# Side-chain replacements in a minibinder against phosphoenolpyruvate carboxykinase

The binder covered a broad, mostly hydrophobic surface of phosphoenolpyruvate carboxykinase from Pseudomonadota. Strands and loops rich in methionine formed one part of this surface, and helices bearing aliphatic and aromatic side chains formed the other.

The target sequence, possibly a single domain of the enzyme, was: MKLYGPDGSEMMTITAIEREGSMLVIKGKVFGAMPMTAKVRPSEVRKALGMMSWRTLLFALTLPFRR

The starting design, an 88-residue minibinder, was: SMLEEELEETSEKIALMAINLIFLNGAISLVEKGKARFKKEGSSQDYIDYADALLRLLKKMRHNQAKKFLPVLKKYVALAKKRAAANS

The two are predicted to dock like this:
């Protein structure tokens, strides 16, 4: 899974998303070369997504499409 | 150590920002598929215009997140190189 920069160049490749106990483990390569592993709590993921008002935005904009 | 703590903090920030971009890519894909379905079914131009407006917003959000993501990735690489030099 690849993530691209504002100019369309590759920034990061996600190689694995795993569960370890109560944590999410994100593994990837930064700029195609530098390996990275991070552990994050699911509550922090929910908080980060909530701060972007994701669910409200998508819900509000899908209402016309649902009729 | 202080360097290891900084690497851990930076990697956690990277993980959270990456998850946001993954969800943004998914949302864009879903709206693109919905727009294609509206066109195929002959839906009113209003639905297509809504889909286009939503795509513009989501793509702007993705662009802005990618701009914020790039310097954090560069910081991680710099820290990782510093750790490698200290360990050699």
């Amino acid at each position: 899974m690849k993530l691209y920069g504002p100019d369309g160049s590759e920034m990061m490749t996600i190689t694995a998303i795993e569960r370890e106990g109560s944590m999410l483990v994100i593994k990837g390569k930064v700029f195609g070369a530098m390996p990275m592993t991070a552990k994050v709590r699911p509550s922090e993921v929910r908080k980060a997504l909530g701060m972007m008002s994701w669910r409200t935005l998508l819900f509000a904009l899908t209402l016309p499409f649902r009729r | 150590s202080m360097l290891e703590e900084e690497l851990e903090e930076t990697s956690e920030k990277i993980a959270l920002m990456a998850i946001n971009l993954i969800f943004l890519n998914g949302a864009i894909s879903l709206v693109e598929k919905g727009k294609a379905r509206f066109k195929k079914e002959g839906s009113s131009q209003d639905y297509i215009d809504y889909a286009d407006a939503l795509l513009r917003l989501l793509k702007k959000m993705r662009h802005n997140q990618a701009k914020k993501f790039l310097p954090v990735l560069k910081k991680y690489v710099a820290l990782a190189k510093k750790r490698a030099a200290a360990n050699s």

The binder's first helix ran from target Met36 past Val40 to Trp54, and its second ran from target Pro64 past Pro6 to Phe31 and Met34. In each round, a script made replacements in the baseline, the best design up to that point. All structures and effects on binding described here were predicted by computation, and only experiments could confirm them.

1. The first round introduced Ala66His/Lys67Glu/Leu73Lys. Binder Ala66 and Lys67 had rested on the target loop around Pro6, and Leu73 on target Met11, Val30 and Phe31. The calculation strongly disfavored the variant. No reliable binding arrangement emerged. Placing a long, charged lysine among hydrophobic groups may have been costly, although the other replacements could also have contributed.

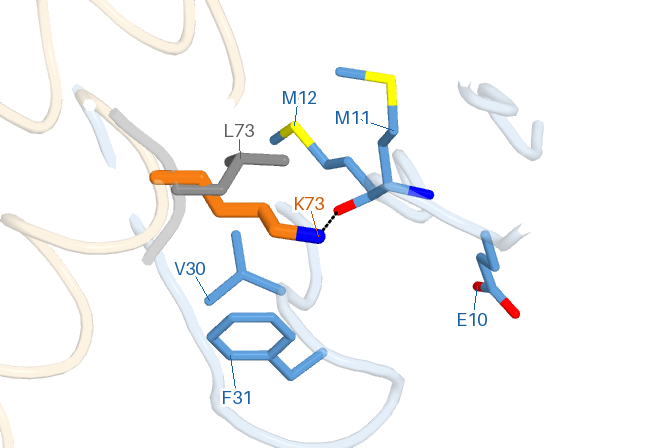
Leu73Lys is shown with the old side chain in gray, the new one in orange and target residues, including Met11, Val30 and Phe31, in blue. In every panel, a dashed line is a polar contact in that particular model; only those that persist from model to model count as bonds in the text.

2. Phe23Tyr/Leu73Tyr/Val77Leu altered both helices. Binder Phe23 had touched target Leu49 and Trp54, while Leu73 and Val77 shared target Val30 and Phe31. This combination was strongly disfavored, and the binder could not be placed with confidence. Each replacement added bulk, suggesting crowding that could not be traced to one position.

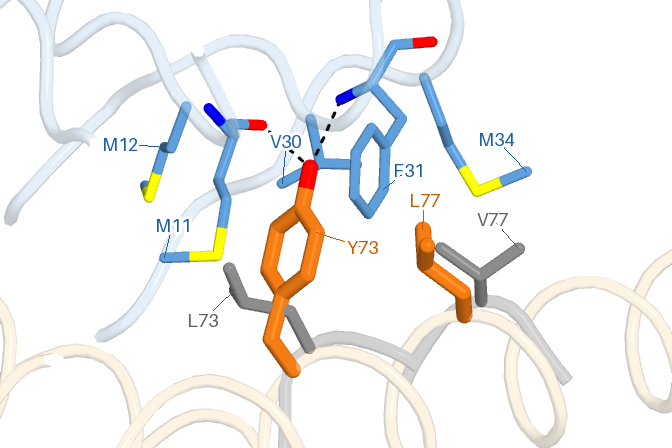
Leu73Tyr and Val77Leu are shown beside target Met11, Val30, Phe31 and Met34.

3. In Leu16Phe/Tyr50Leu/Leu54Phe, the original Leu16 had nestled among target Val40, Glu44, Val45 and Ala48, while binder Tyr50 met target Pro64 and Leu54 met target Leu61. The calculation disfavored the change. Phe16 retained only target Ala48, Leu50 shifted to target Leu61, and Phe54 reached target Leu57 as well as Leu61. The ring at position 16 may have fitted its site less well than a branched leucine.

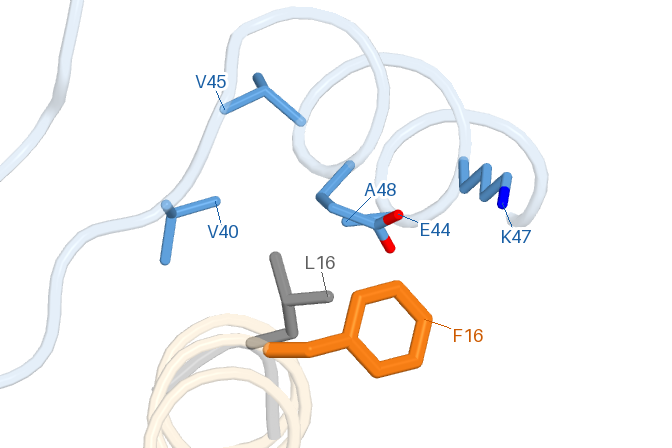
Leu16Phe is shown with target Val40, Glu44, Val45 and Ala48.

4. Asn20Val replaced a first-helix residue lying against target Met52. The calculation showed no real preference, and the baseline stood. Valine touched target Ala48 as well as Met52, so a little more hydrophobic contact here apparently offered no net benefit.

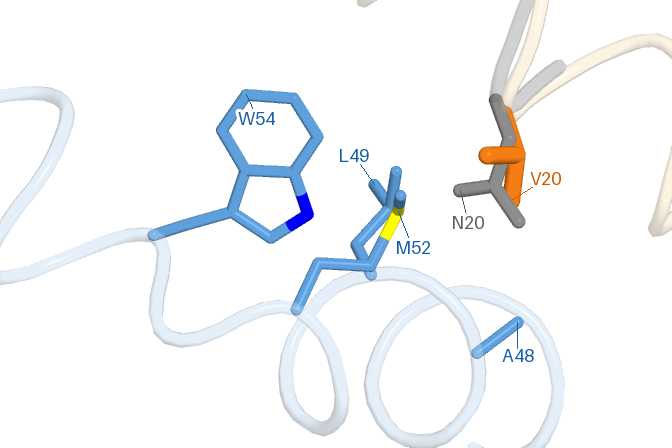
Asn20Val is shown near target Ala48, Met52 and Trp54.

5. The next round combined Phe23Leu/Leu70Arg/Tyr76Phe. Binder Phe23 had contacted target Leu49 and Trp54, and Leu70 target Met11 and Phe31. Tyr76 had lain against target Val30, Met34 and Met36, with a hydrogen bond to the backbone of Pro35. The variant was favored by the calculation and became the baseline. Leu23 kept the same partners, and Phe76 preserved the aromatic packing without the hydrogen bond. Arg70 formed a salt bridge with target Asp7 and a hydrogen bond to Ser9, while binder Asn20 gained a hydrogen bond to target Trp54. These polar contacts may have helped, but no replacement was tested alone.

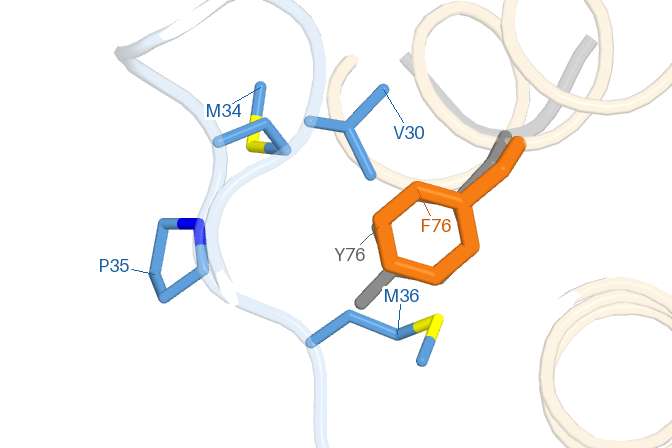
Tyr76Phe is shown against target Val30, Met34, Pro35 and Met36.

6. Glu12Met/Leu16His/Ala18Trp fell within the first helix. Binder Glu12 had touched target Val40, Leu16 had filled the site around target Val45, and Ala18 had only grazed target Leu3 and Ile14. The calculation strongly disfavored this set and gave no dependable complex. A polar histidine in a largely hydrophobic site and an oversized tryptophan were both plausible causes.

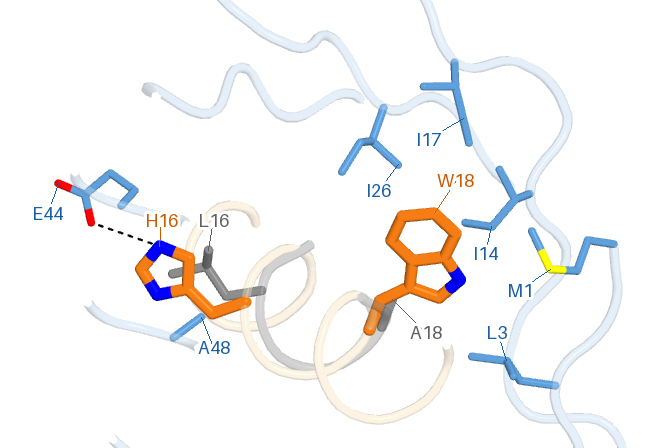
Leu16His and Ala18Trp are shown with target Leu3, Ile14, Glu44 and Ala48.

7. Before Glu12Asp/Ile14Val/Leu57Trp, binder Glu12 had met target Val40, Ile14 had met target Met12 and Met36, and binder Leu57 had just reached the target's own Leu57. The replacements were disfavored. Asp12 scarcely reached the target, whereas Val14 kept its partners. Trp57 settled against target Leu57, which binder Met61 no longer touched, so the larger ring may merely have displaced an existing contact.

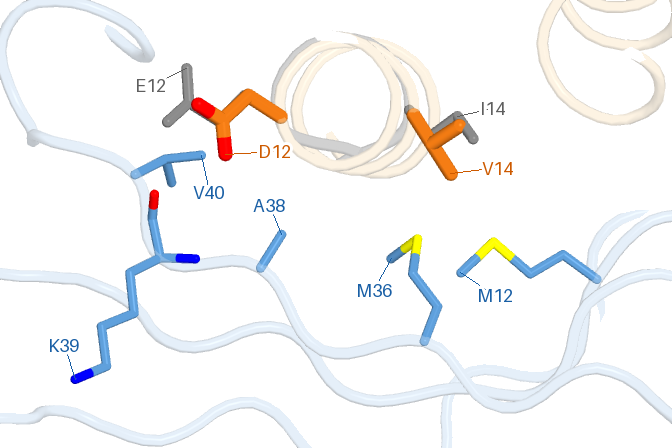
Glu12Asp and Ile14Val are shown near target Met12, Met36 and Val40.

8. Ser11Ile/Ile22Trp/Tyr50Phe followed. Binder Ser11 had touched target Met36 and Ile22 target Met1, and in this baseline Tyr50 hydrogen-bonded to the backbone of target Ala60 while lying against Leu63 and Pro64. The calculation disfavored the result. Ile11 added target Ala38 and Trp22 added target Ile17, but Phe50 retained only target Pro64, and the first helix lost contacts with target Ile26 and Val40. Either the missing hydroxyl or the added bulk could have been responsible.

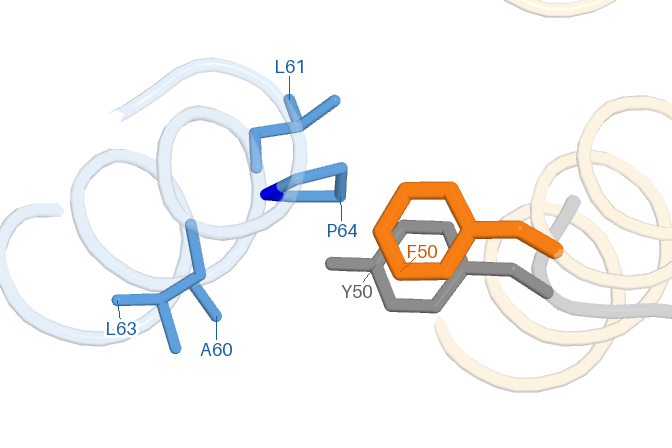
Tyr50Phe is shown beside target Ala60, Leu63 and Pro64.

9. Ser11Ala/Ile22Thr/Leu23Lys changed residues that had faced, respectively, target Met36, Met1 and the pair Leu49 and Trp54. This design was disfavored relative to the baseline. Lys23 hydrogen-bonded to the backbone of target Leu49 and Met52, but binder positions 20, 23, 24 and 27 all lost contact with target Trp54. The new bonds probably did not compensate for uncovering that ring.

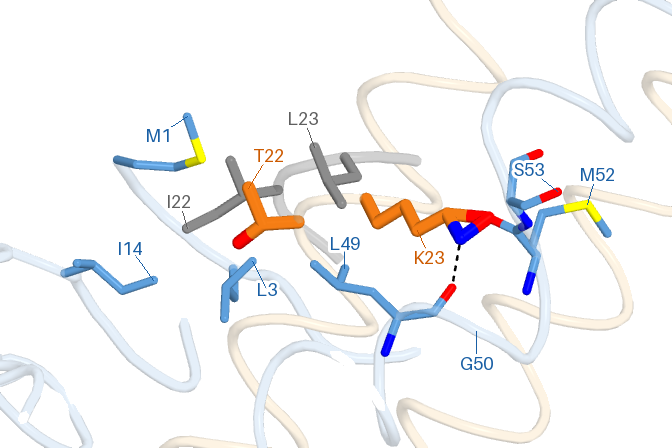
Leu23Lys and Ile22Thr are shown with target Met1, Leu49, Met52 and Ser53.

10. In Leu16Met/Leu24Phe/Phe76Ser, the old Leu16 had occupied the site around target Val45, Leu24 had touched target Trp54, and Phe76 had covered target Val30 and Met34 through Met36. The calculation strongly disfavored the combination. Phe24 still met target Trp54, but Met16 lost target Val45 and Ala48, and Ser76 only brushed target Met36. Poorer filling of both hydrophobic sites was the likely cause.

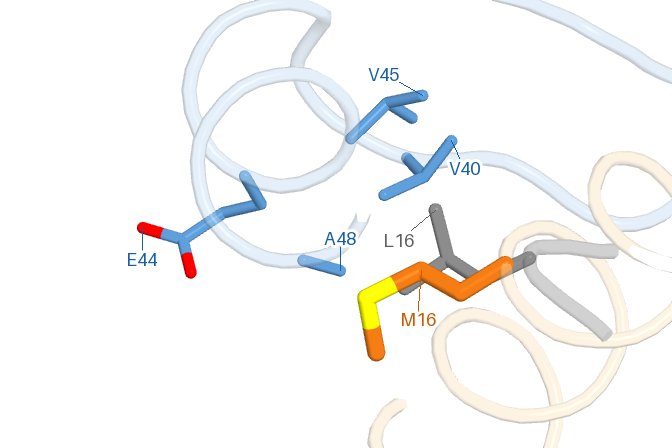
Leu16Met is shown among target Val40, Glu44, Val45 and Ala48.

11. Tyr47Ala removed a second-helix ring that had leaned on target Pro64. It was neither favored nor disfavored, and was not retained. Alanine made no lasting contact with the target, which suggested that this ring contributed little to predicted binding.

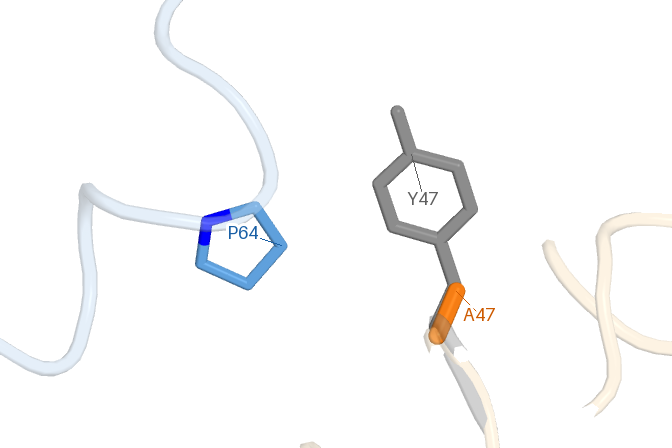
Tyr47Ala is shown next to target Pro64.

12. Ala15Pro replaced a small first-helix residue facing target Ile26. This single replacement was strongly disfavored by the calculation. Proline additionally reached target Ala38 and Val40, but binder Ser11, Glu12 and Ala27 lost contacts. Since proline lacks the backbone amide hydrogen used in helical hydrogen bonds, it probably distorted the helix.

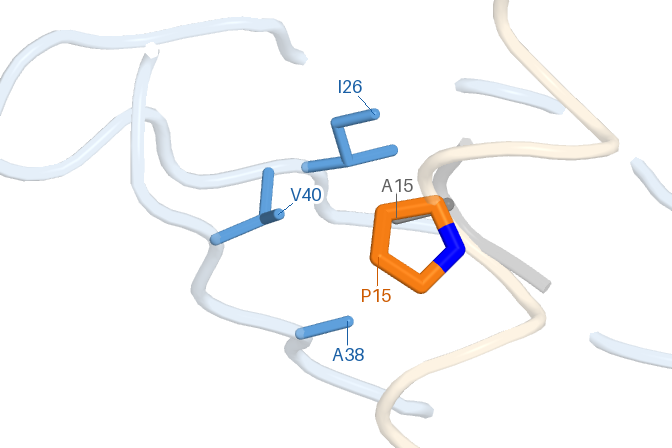
Ala15Pro is shown with target Ile26, Ala38 and Val40.

13. Lys74Arg exchanged one basic residue for another where the second helix met target Phe31. The calculation was essentially indifferent, and lysine stayed. Arginine made the same contact, presumably because either long side chain could lie against the ring.

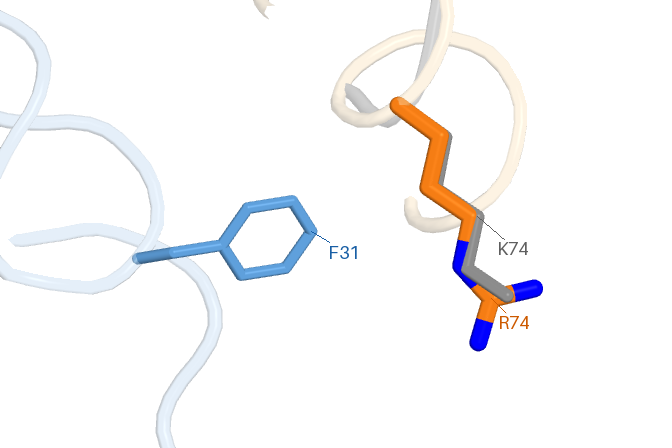
Lys74Arg is shown beside target Phe31.

14. Ile14Val/Ala66Arg/Phe76Met came next. Binder Ile14 had touched target Met12 and Met36, Ala66 target Gly5, and Phe76 the patch around target Met34. The calculation disfavored these replacements. Arg66 gained a hydrogen bond to the backbone of target Tyr4, but Val14 lost target Met12 and Met76 lost target Met34 and Pro35. Thinner hydrophobic packing seemed to outweigh the added bond.

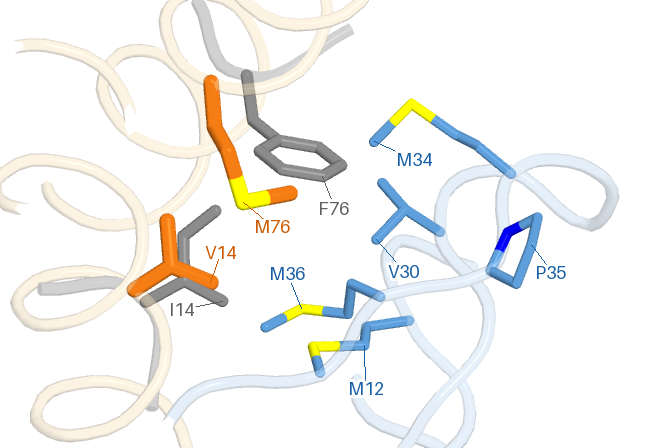
Phe76Met and Ile14Val are shown with target Met12, Val30, Met34 and Met36.

15. Ala18Met/Tyr50Phe/Phe76Val replaced an alanine that skimmed target Leu3 and Ile14, the tyrosine bonded to target Ala60, and the ring beside target Met34. The variant was strongly disfavored. With no trustworthy complex to inspect, the cause remained uncertain, although removing the hydroxyl at position 50 and the ring at position 76 had each accompanied earlier setbacks.

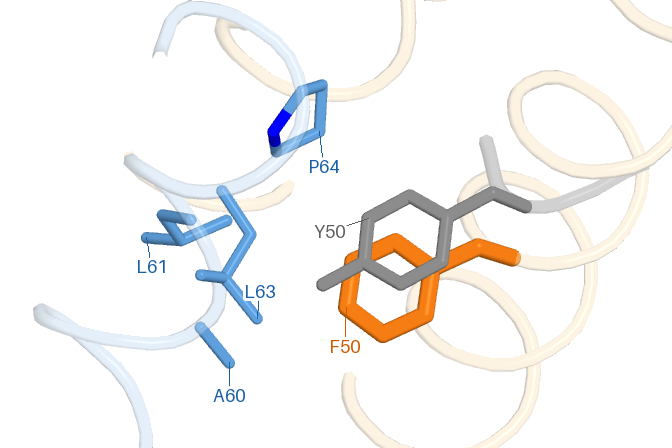
Tyr50Phe is shown near target Ala60, Leu61, Leu63 and Pro64.

16. Ser11Lys/Asn20Glu/Arg70Leu returned position 70 to its starting residue. Binder Ser11 had contacted target Met36, Asn20 target Met52 and Trp54, and Arg70 target Asp7, Ser9 and Met11. The calculation placed the variant about level with the baseline, which was kept. The polar bonds from positions 20 and 70 disappeared, while Leu70 regained target Phe31 and Lys11 hydrogen-bonded to the backbone of target Thr37. Gains and losses may have cancelled.

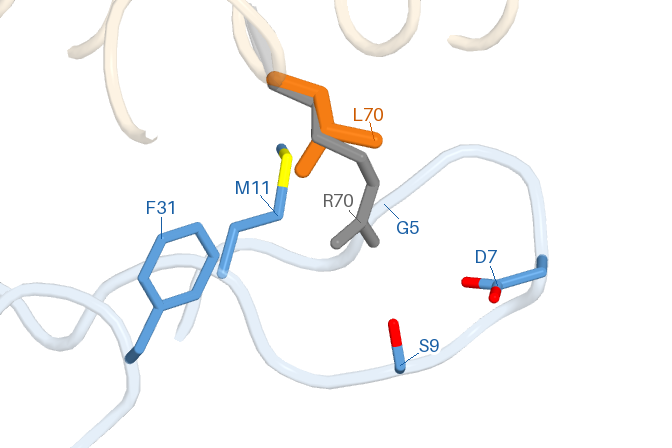
Arg70Leu is shown with target Asp7, Ser9, Met11 and Phe31.

17. In Asn20Ile/Leu23Met/Ala66Ile, the outgoing Asn20 and Leu23 had both engaged target Trp54, and Ala66 had sat against target Gly5. The set was disfavored by the calculation. Ile20 touched target Ala48 and Met52, Met23 kept only target Leu49, and Ile66 moved to target Met11. Because position 20 had tolerated other residues, the changes at 23 and 66 were the likelier causes, perhaps by loosening contact with target Trp54 and the Gly5 loop.

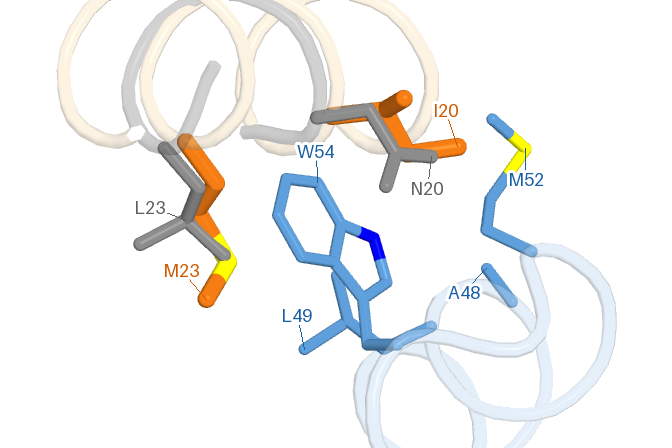
Asn20Ile and Leu23Met are shown beside target Ala48, Leu49, Met52 and Trp54.

18. Glu12Lys reversed the charge of a first-helix residue resting on target Val40. The calculation favored it, and it entered the baseline. Lysine preserved that contact and added a salt bridge with target Glu44. As the only replacement, it accounted for the predicted gain, most likely by putting a complementary charge beside an acidic group.

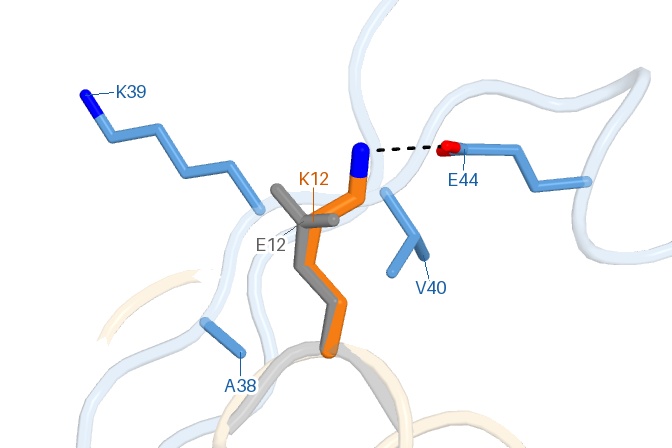
Glu12Lys is shown near target Val40 and Glu44.

19. Leu30Tyr/Val31Thr/Leu73Ala involved both helices. Binder Leu30 had made no persistent target contact, Val31 had lightly touched target Leu61, and Leu73 had met target Met11, Met12, Val30 and Phe31. The combination was favored by the calculation and carried forward. Tyr30 reached target Leu61 and Phe65, and Thr31 remained peripheral. Ala73 kept only target Phe31, and binder Phe69 lost target Leu3. The new aromatic contact may have outweighed these losses, or alanine may have eased a tight fit, but the effects were not separated.

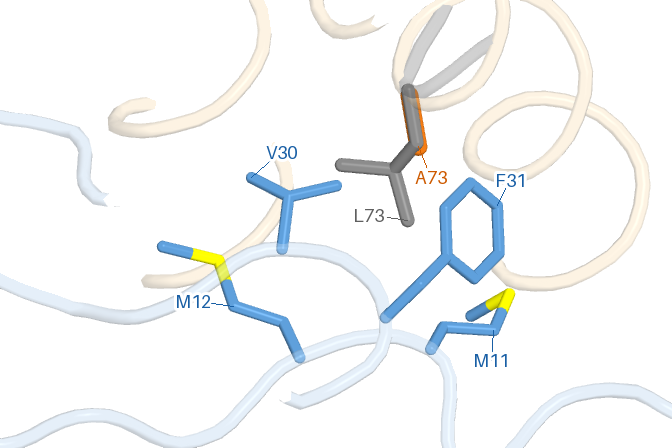
Leu73Ala is shown with target Met11, Met12, Val30 and Phe31.

The best design overall came from round 19 and was strongly favored over the start by the calculation, with a confidently predicted interface. It carried Glu12Lys/Phe23Leu/Leu30Tyr/Val31Thr/Leu70Arg/Leu73Ala/Tyr76Phe.

Its sequence was: SMLEEELEETSKKIALMAINLILLNGAISYTEKGKARFKKEGSSQDYIDYADALLRLLKKMRHNQAKKFRPVAKKFVALAKKRAAANS

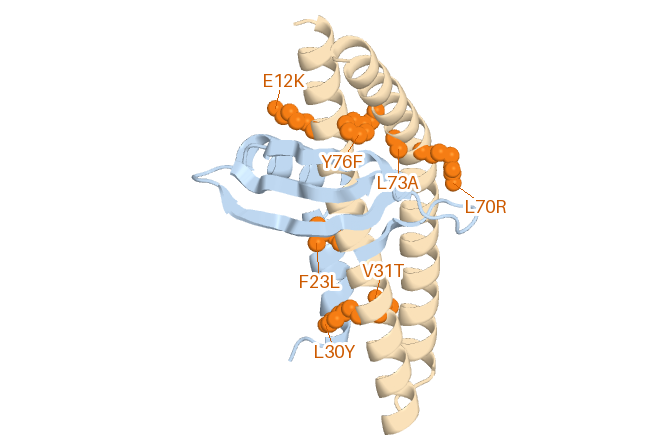
The final complex is shown with the target in pale blue, the binder in pale orange and the side chains that differ from the start as orange spheres.

Taken together, the predictions favored closely fitted hydrophobic side chains on intact helices. On the binder's first helix, these were Ile14 against target Met12 and Met36, Ala15 against target Ile26, Leu16 in the site around target Val45, and Leu23, Leu24 and Ala27 around target Trp54. On the second, the favored designs kept an aromatic ring at position 76 beside target Met34, a small residue at 66, and a tyrosine at 50 able to bond to the backbone of target Ala60. Most of these preferences were inferred from combined replacements.

The clearest single gain came from lysine at binder position 12, opposite target Glu44. Tyrosine at 30, near target Phe65, and arginine at 70, near target Ser9, belonged to favored combinations, although the arginine's salt bridge was absent from the final model. Binder positions 20, 47 and 74 tolerated change. The calculation argued against proline at 15 and, less directly, against replacing Leu16, removing the ring at 76, placing lysine or tyrosine at 73, or gaining hydrogen bonds at the expense of the packing around target Trp54.